# Variants of a minibinder against a GLPGLI family protein

The target was a GLPGLI family protein from Sphingobacteriaceae.

Target sequence: MMLRFKQILITLCFLFTLQWASFAQQRNFEVIENKKIAYITKELKLTPAESQKFFPIYNQYNQEIWDLKKAKRGLNAPQNTNSFNGKRDVIAFDAKEVDVKKVYRSKFGQIIGQARASQFFQVEEDFINMLAKEYKSRPKK

Starting binder sequence: SPLSEEEKELIIYLSFLADDILPEMLANAAAKGEIGGDYEEYKKNLFDDMMEKLSDIVREEMERRNQ

A model of the two together, with the target as the first chain:
Amino acid sequence: MMLRFKQILITLCFLFTLQWASFAQQRNFEVIENKKIAYITKELKLTPAESQKFFPIYNQYNQEIWDLKKAKRGLNAPQNTNSFNGKRDVIAFDAKEVDVKKVYRSKFGQIIGQARASQFFQVEEDFINMLAKEYKSRPKK
Amino acid sequence: SPLSEEEKELIIYLSFLADDILPEMLANAAAKGEIGGDYEEYKKNLFDDMMEKLSDIVREEMERRNQ
């Protein structure tokens, strides 16, 4: 069986080296994140005043989840030792993710109320499902 | 040339998006009986396809914005 990891890495490197990709990469994060922000605003029916308070806290939440997901994969720490044998406790990372979500549910609730704060996590899942439908419709090359 | 830190972060970001999408696509494929044979190989091929399509979308949008 061929190693598909090498092909993924070569393809991604090739795509990025054909462009001055470092400069453009930050703008692509904005494209997807701006779609997500617009989707959240619509689904939670945020007022402009609520949005001004909500999205700075949402950005903090995103950063904490990002850092946790990278740590769970070992991407923030040197690949050493026992990743295969599980020195990195994957369950501890999942528990920490839940704890982060609980903290931010409380923080969101202070701005948009408990009902919409709880709905936010479903809205995030709904956005992912919308992306899946959008990208699945693209033709294979 | 080695990947810049920004390029590495973008690859990681796209991989997290793909990982978030993958469970529902696998569940749908299983419900339709489309997974014949090695489940882990099917999952890997699907992940690779999503990474390619997400990368194309990013590249196409960068090209559009730079015009």

All structures and effects described here were predicted by computation, and none was tested experimentally.

## 1. E to D at position 6

Binder E6, in helix 1, had no steady target contact. Taken alone, the D variant was predicted to bind about as tightly as the starting design, which remained the incumbent. D6 only grazed target A24, Q25 and N28, suggesting a peripheral position.

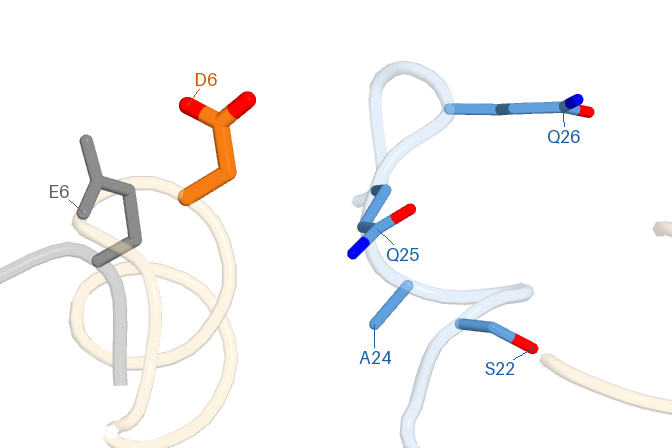
E (gray) to D (orange) at position 6, with target S22, A24, Q25 and Q26 (blue). Throughout, dashed lines are the polar contacts of just the one model drawn; the discussion ignores those that don't recur across predictions.

## 2. L to R at position 10

Binder L10, in helix 1, rested against target F16. Introducing R brought no appreciable shift in predicted binding. The binder repositioned, with R10 against target F29 and binder E9 against target W66, so new contacts may have offset the old one.

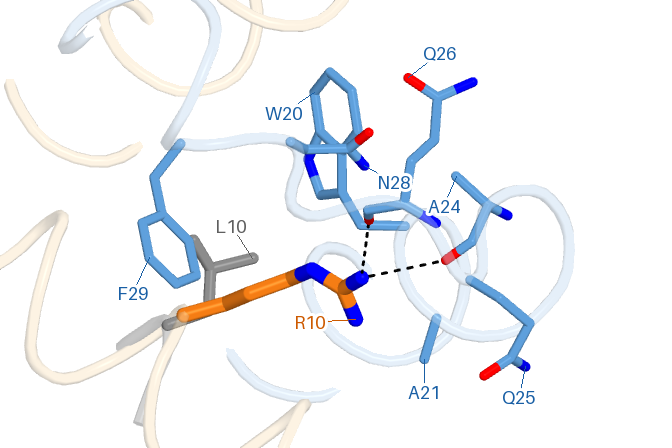
L to R at position 10, with target W20, Q25, N28 and F29.

## 3. I to T at position 21

Binder I21, in helix 1, lay against target A132. Applied to the incumbent, T disfavored binding in the model. No reliable bound arrangement emerged, but a smaller, polar side chain would plausibly cover the alanine methyl group less well.

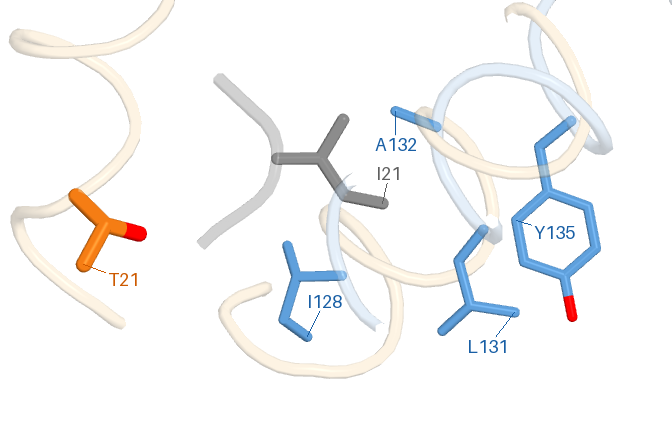
I to T at position 21, overlaid on the earlier pose, with target I128, L131, A132 and Y135.

## 4. E to V at position 24 and M to L at position 25

In binder helix 1, E24 hydrogen-bonded to target N129 and M25 leaned on target K136. Together the mutations appeared to boost predicted binding greatly, and this variant became the incumbent.

The binder shifted, with both new residues meeting target A132 and L25 also covering target Y135 and K136. A more continuous nonpolar surface probably outweighed the lost hydrogen bond, although neither mutation could be credited separately.

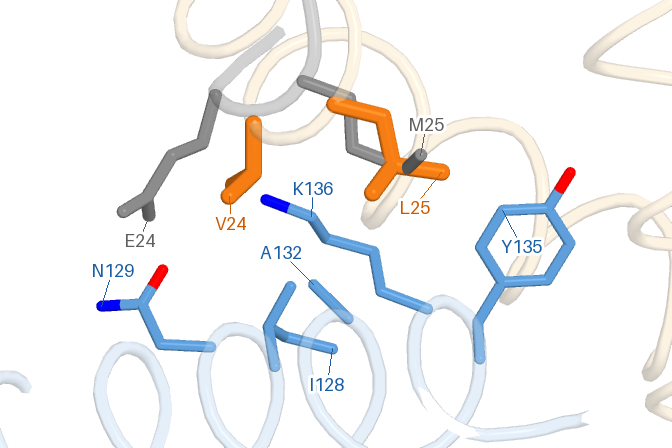
E to V at position 24 and M to L at 25, with target I128, N129, A132, Y135 and K136.

## 5. L to H at position 46

Binder L46, in helix 2, sat against target Y135. On its own, the H variant was expected to bind far less tightly than the incumbent. H46 found no steady partner and the binder moved, separating its L25 from target A132 and breaking its E9 salt bridge to target K70. The polar ring apparently could not replace leucine's nonpolar support.

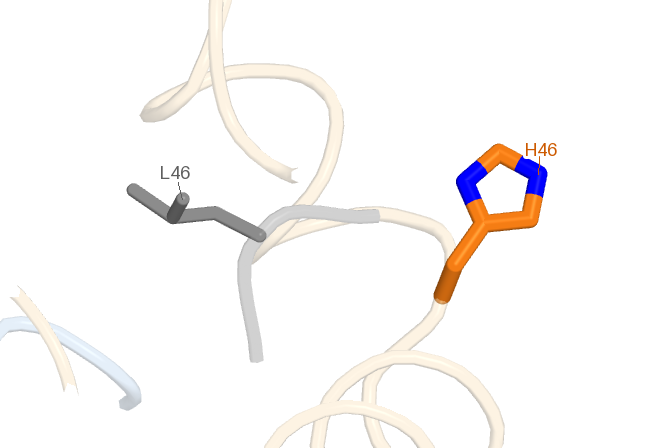
L to H at position 46, with the old binder overlaid on the new pose.

## 6. E to V at position 9 and F to W at position 16

In binder helix 1, E9 touched target W66 and paired with target K70, while F16 nestled among target W66, K69, K70 and R73. Introducing both mutations gave a steep decline in predicted binding. The variant could not be placed reliably. Either the lost charge or crowding by the larger indole might have been responsible.

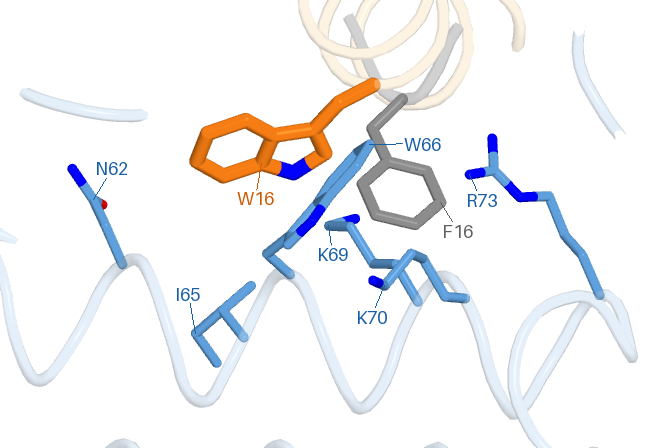
F to W at position 16, with target W66, K69, K70 and R73.

## 7. M to W at position 50

Binder M50, in helix 2, pressed against target Y135. Applied to the incumbent, W strongly disfavored modelled binding. W50 still met that tyrosine, so the contacts did not explain the loss. A bulky, rigid ring may have fitted less comfortably than flexible methionine.

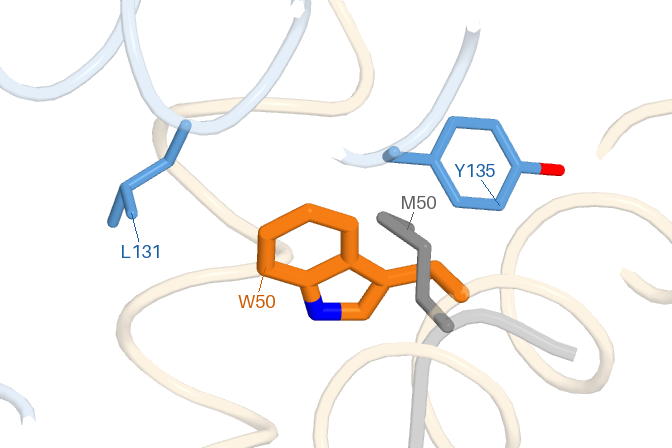
M to W at position 50, with target L131 and Y135.

## 8. F to Y at position 47 and M to I at position 50

In binder helix 2, F47 lacked a steady target partner, whereas M50 touched target Y135. In the calculations, the pair appeared neutral. Y47 stayed uninvolved and I50 kept the tyrosine contact, suggesting that position 50 accommodated an aliphatic side chain more readily than tryptophan.

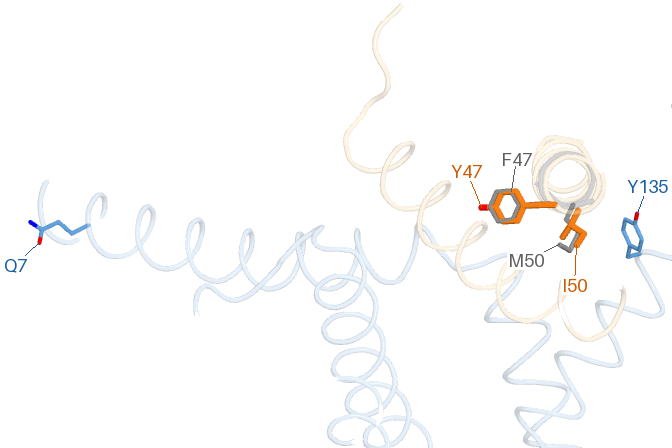
F to Y at position 47 and M to I at 50, with target Q7 and Y135.

## 9. L to F at position 17 and V to K at position 58

Binder L17 in helix 1 and V58 in helix 2 both contacted target I32, and L17 also reached target L131. The double variant was predicted to bind far less tightly than the incumbent. It yielded no dependable complex. Placing a charge beside a nonpolar patch may have been costly, but the phenyl ring could also have contributed.

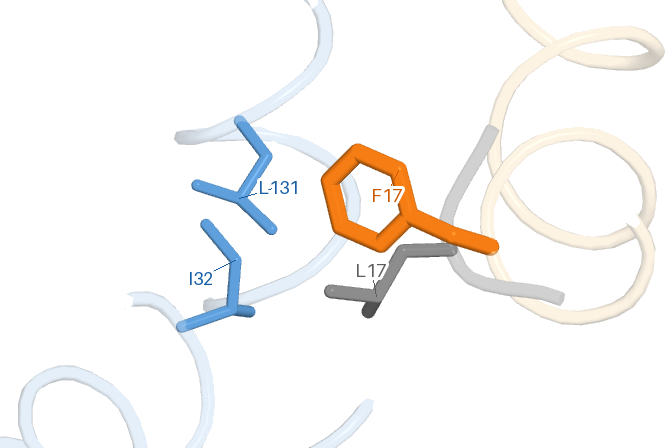
L to F at position 17, with target I32 and L131.

## 10. K to R at position 44

Binder K44, in helix 2, made no lasting target contact. Introducing R left computed binding essentially unchanged. R44 was equally unengaged and kept the positive charge, which probably explained the indifference.

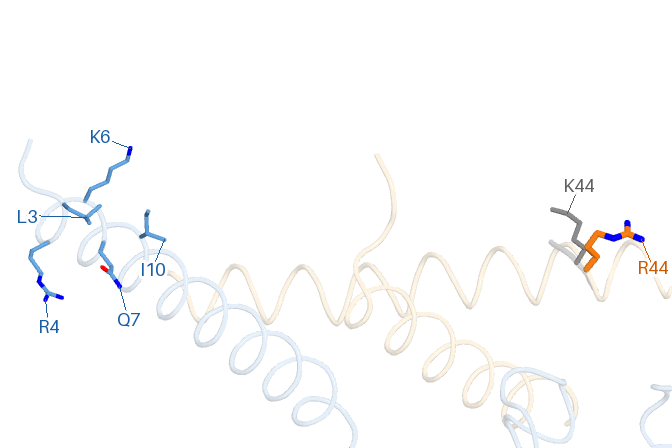
K to R at position 44, with target L3, R4, K6, Q7 and I10.

## 11. N to D at position 28

Binder N28, in helix 1, only brushed target K136. Applied to the incumbent, D favored predicted binding and was carried forward. D28 formed a salt bridge with that lysine. Because a carboxylate replaced an amide of nearly the same size, charge complementarity was the likely cause.

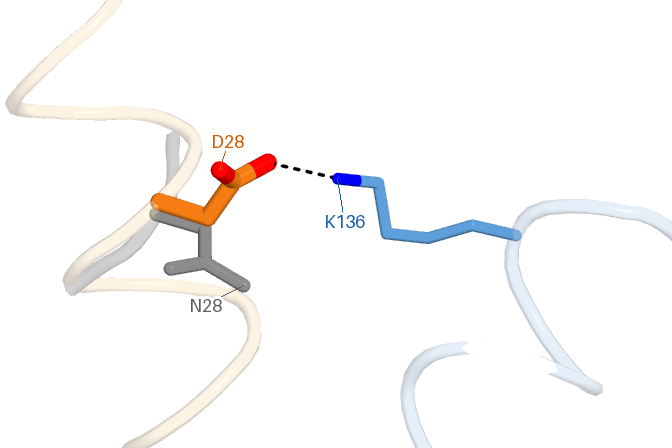
N to D at position 28, with target K136.

## 12. D to G at position 20 and L to Q at position 25

In binder helix 1, D20 formed a salt bridge with target K69 and touched target I128, while L25 covered target A132, Y135 and K136. In the model, the mutations appeared to compromise binding severely.

G20 lost the bridge and scarcely reached target I128. Q25 retained target Y135 and hydrogen-bonded to the backbone of target A132, but binder V24 lost its contact there. Lost charge pairing, poorer nonpolar packing and glycine's flexibility could each have mattered.

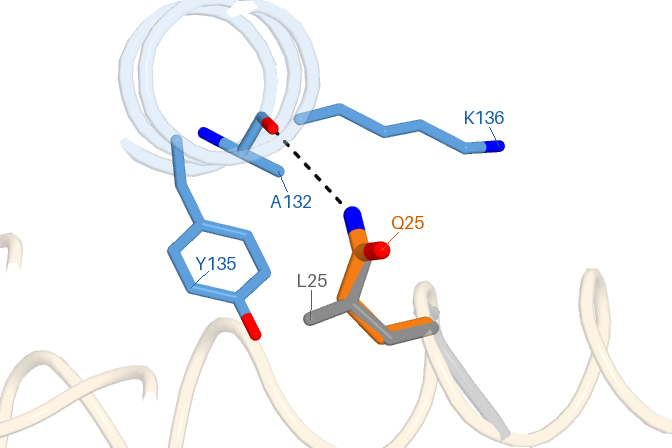
L to Q at position 25, overlaid in the new pose, with target A132, Y135 and K136.

## 13. D to P at position 20 and V to A at position 24

Binder D20 engaged target K69 and I128, and binder V24 rested on target A132. Taken together, the mutations were expected to leave binding far weaker than the incumbent's. No trustworthy placement was found. Proline removed the charge and may have distorted helix 1, while alanine offered less packing surface.

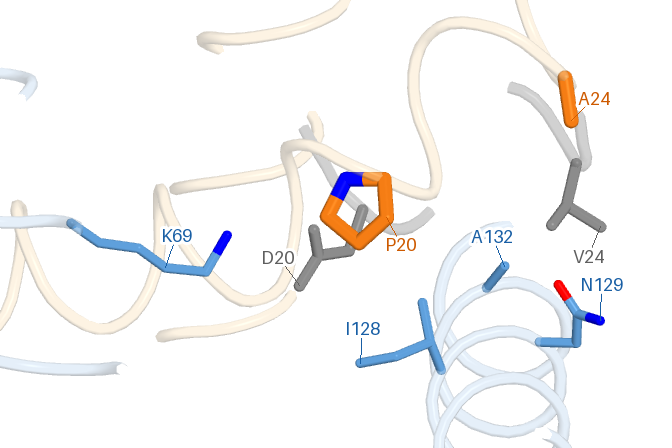
D to P at position 20 and V to A at 24, with target K69, I128, N129 and A132.

## 14. E to D at position 6

In this later incumbent, E6 lightly touched target A24 and N28. Introducing D again produced no real shift in predicted binding. The shorter acid had no steady target contact, implying that those glancing interactions contributed little.

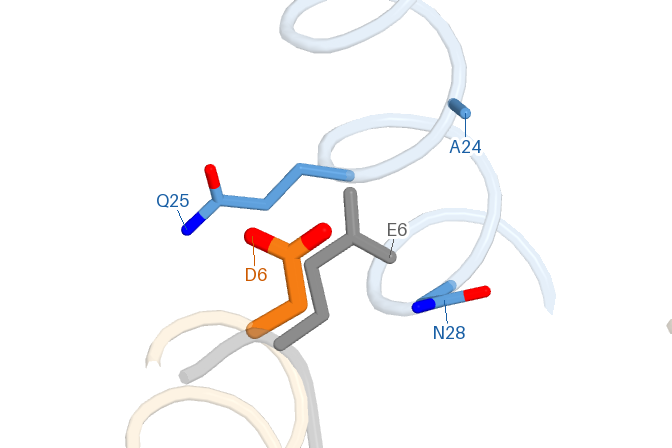
E to D at position 6, with target A24, Q25 and N28.

## 15. L to Y at position 17

Binder L17 lay against target I32 and L131. Applied to the incumbent, Y was binding-neutral in the model. Y17 kept both partners, added target W66 and I128, and hydrogen-bonded to target E33. Binder V58 gained target N28, but binder I12 lost target W66. That loss, or the cost of burying a hydroxyl, may have cancelled the gains.

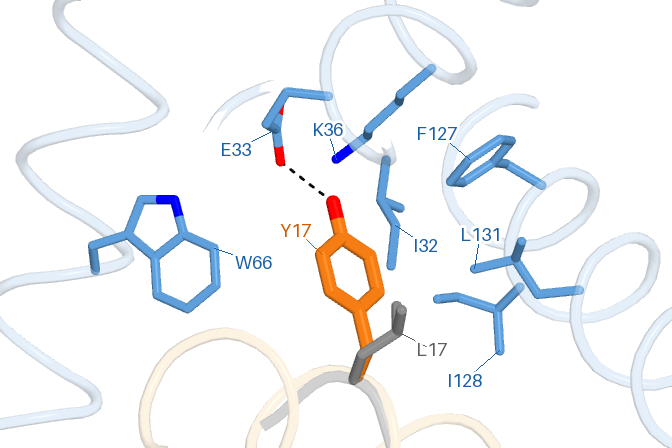
L to Y at position 17, with target I32, E33, W66, I128 and L131.

## 16. E to S at position 61

Binder E61, in helix 2, leaned on target V31. Computationally, the mutation appeared neutral. S61 preserved the contact despite a shift in the binder's placement, so the acid's charge and length seemed dispensable beside this valine.

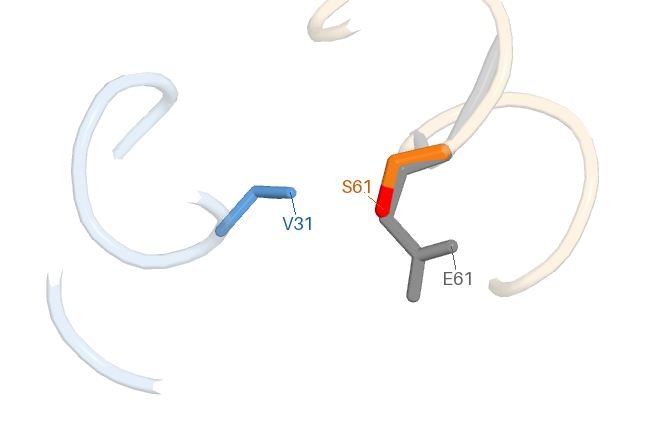
E to S at position 61, overlaid in the new pose, with target V31.

## 17. L to I at position 17

Binder L17 spanned target I32 and L131. Taken alone, the I variant was predicted to bind less tightly than the incumbent. I17 retained only target I32. Branching nearer the backbone probably denied it the reach to target L131 that leucine and tyrosine shared.

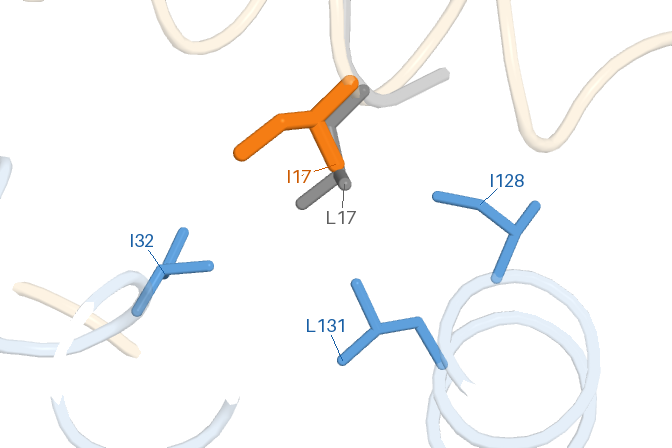
L to I at position 17, with target I32, I128 and L131.

## 18. D to Q at position 19 and V to M at position 24

In binder helix 1, D19 made a salt bridge with target R73 and V24 met target A132. Introducing both mutations brought a decline in computed binding.

Q19 merely grazed the arginine, and binder S15 lost its hydrogen bond to it. M24 spread across target I128, N129 and A132. The polar losses may have outweighed this broader packing, although neither mutation was examined alone.

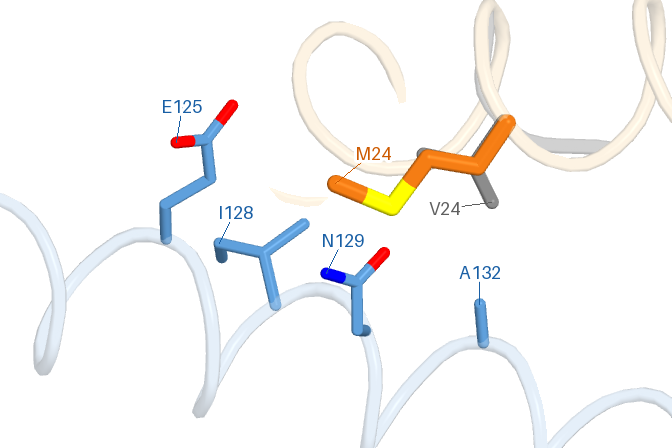
V to M at position 24, with target E125, I128, N129 and A132.

## 19. K to F at position 53

Binder K53, in helix 2, lay along target Y135 and R138. Applied to the incumbent, F favored modelled binding and was retained.

F53 settled against target E134 and Y135, while target R138 lost its packing with binder I57 and its salt bridge with binder E60. Aromatic packing, and removal of a positive charge beside an arginine, plausibly more than compensated.

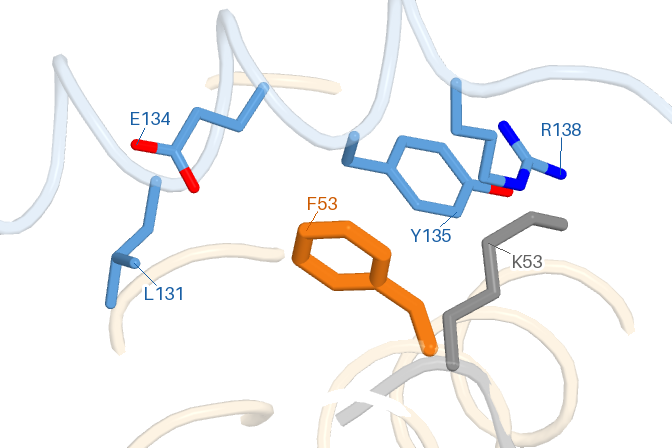
K to F at position 53, overlaid in the new pose, with target L131, E134, Y135 and R138.

## The final design and the target's preferences

The best design combined E to V at position 24, M to L at 25, N to D at 28 and K to F at 53. It was predicted to bind far better than the start, with a confidently modelled interface.

Final binder sequence: SPLSEEEKELIIYLSFLADDILPVLLADAAAKGEIGGDYEEYKKNLFDDMMEFLSDIVREEMERRNQ

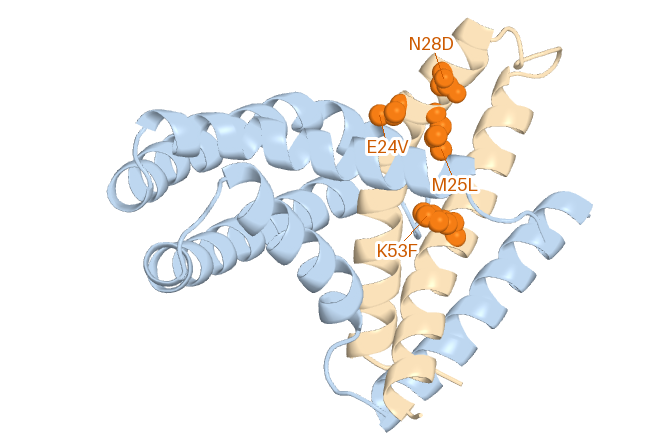
The final complex, with the target pale blue, the binder pale orange and mutated side chains as orange spheres.

The predictions favored nonpolar coverage of target A132 and Y135, supplied by aliphatic side chains at binder positions 21, 24, 25, 46 and 50 and phenylalanine at 53. Toward target I32 and W66, the interface used binder aromatics Y13 and F16, valine at 58, and leucine at 17, where tyrosine did about as well. Acids at binder positions 19, 20 and 28 matched target R73, K69 and K136, respectively. Binder positions 6, 10, 44, 47 and 61 tolerated the substitutions tried.

The predictions disfavored polar replacements at binder positions 21 and 46, tryptophan at 50 and isoleucine at 17. On the less certain evidence of paired mutations, they also argued against removing the acids at 9, 19 and 20, enlarging the ring at 16, making 25 polar, or combining phenylalanine at 17 with lysine at 58.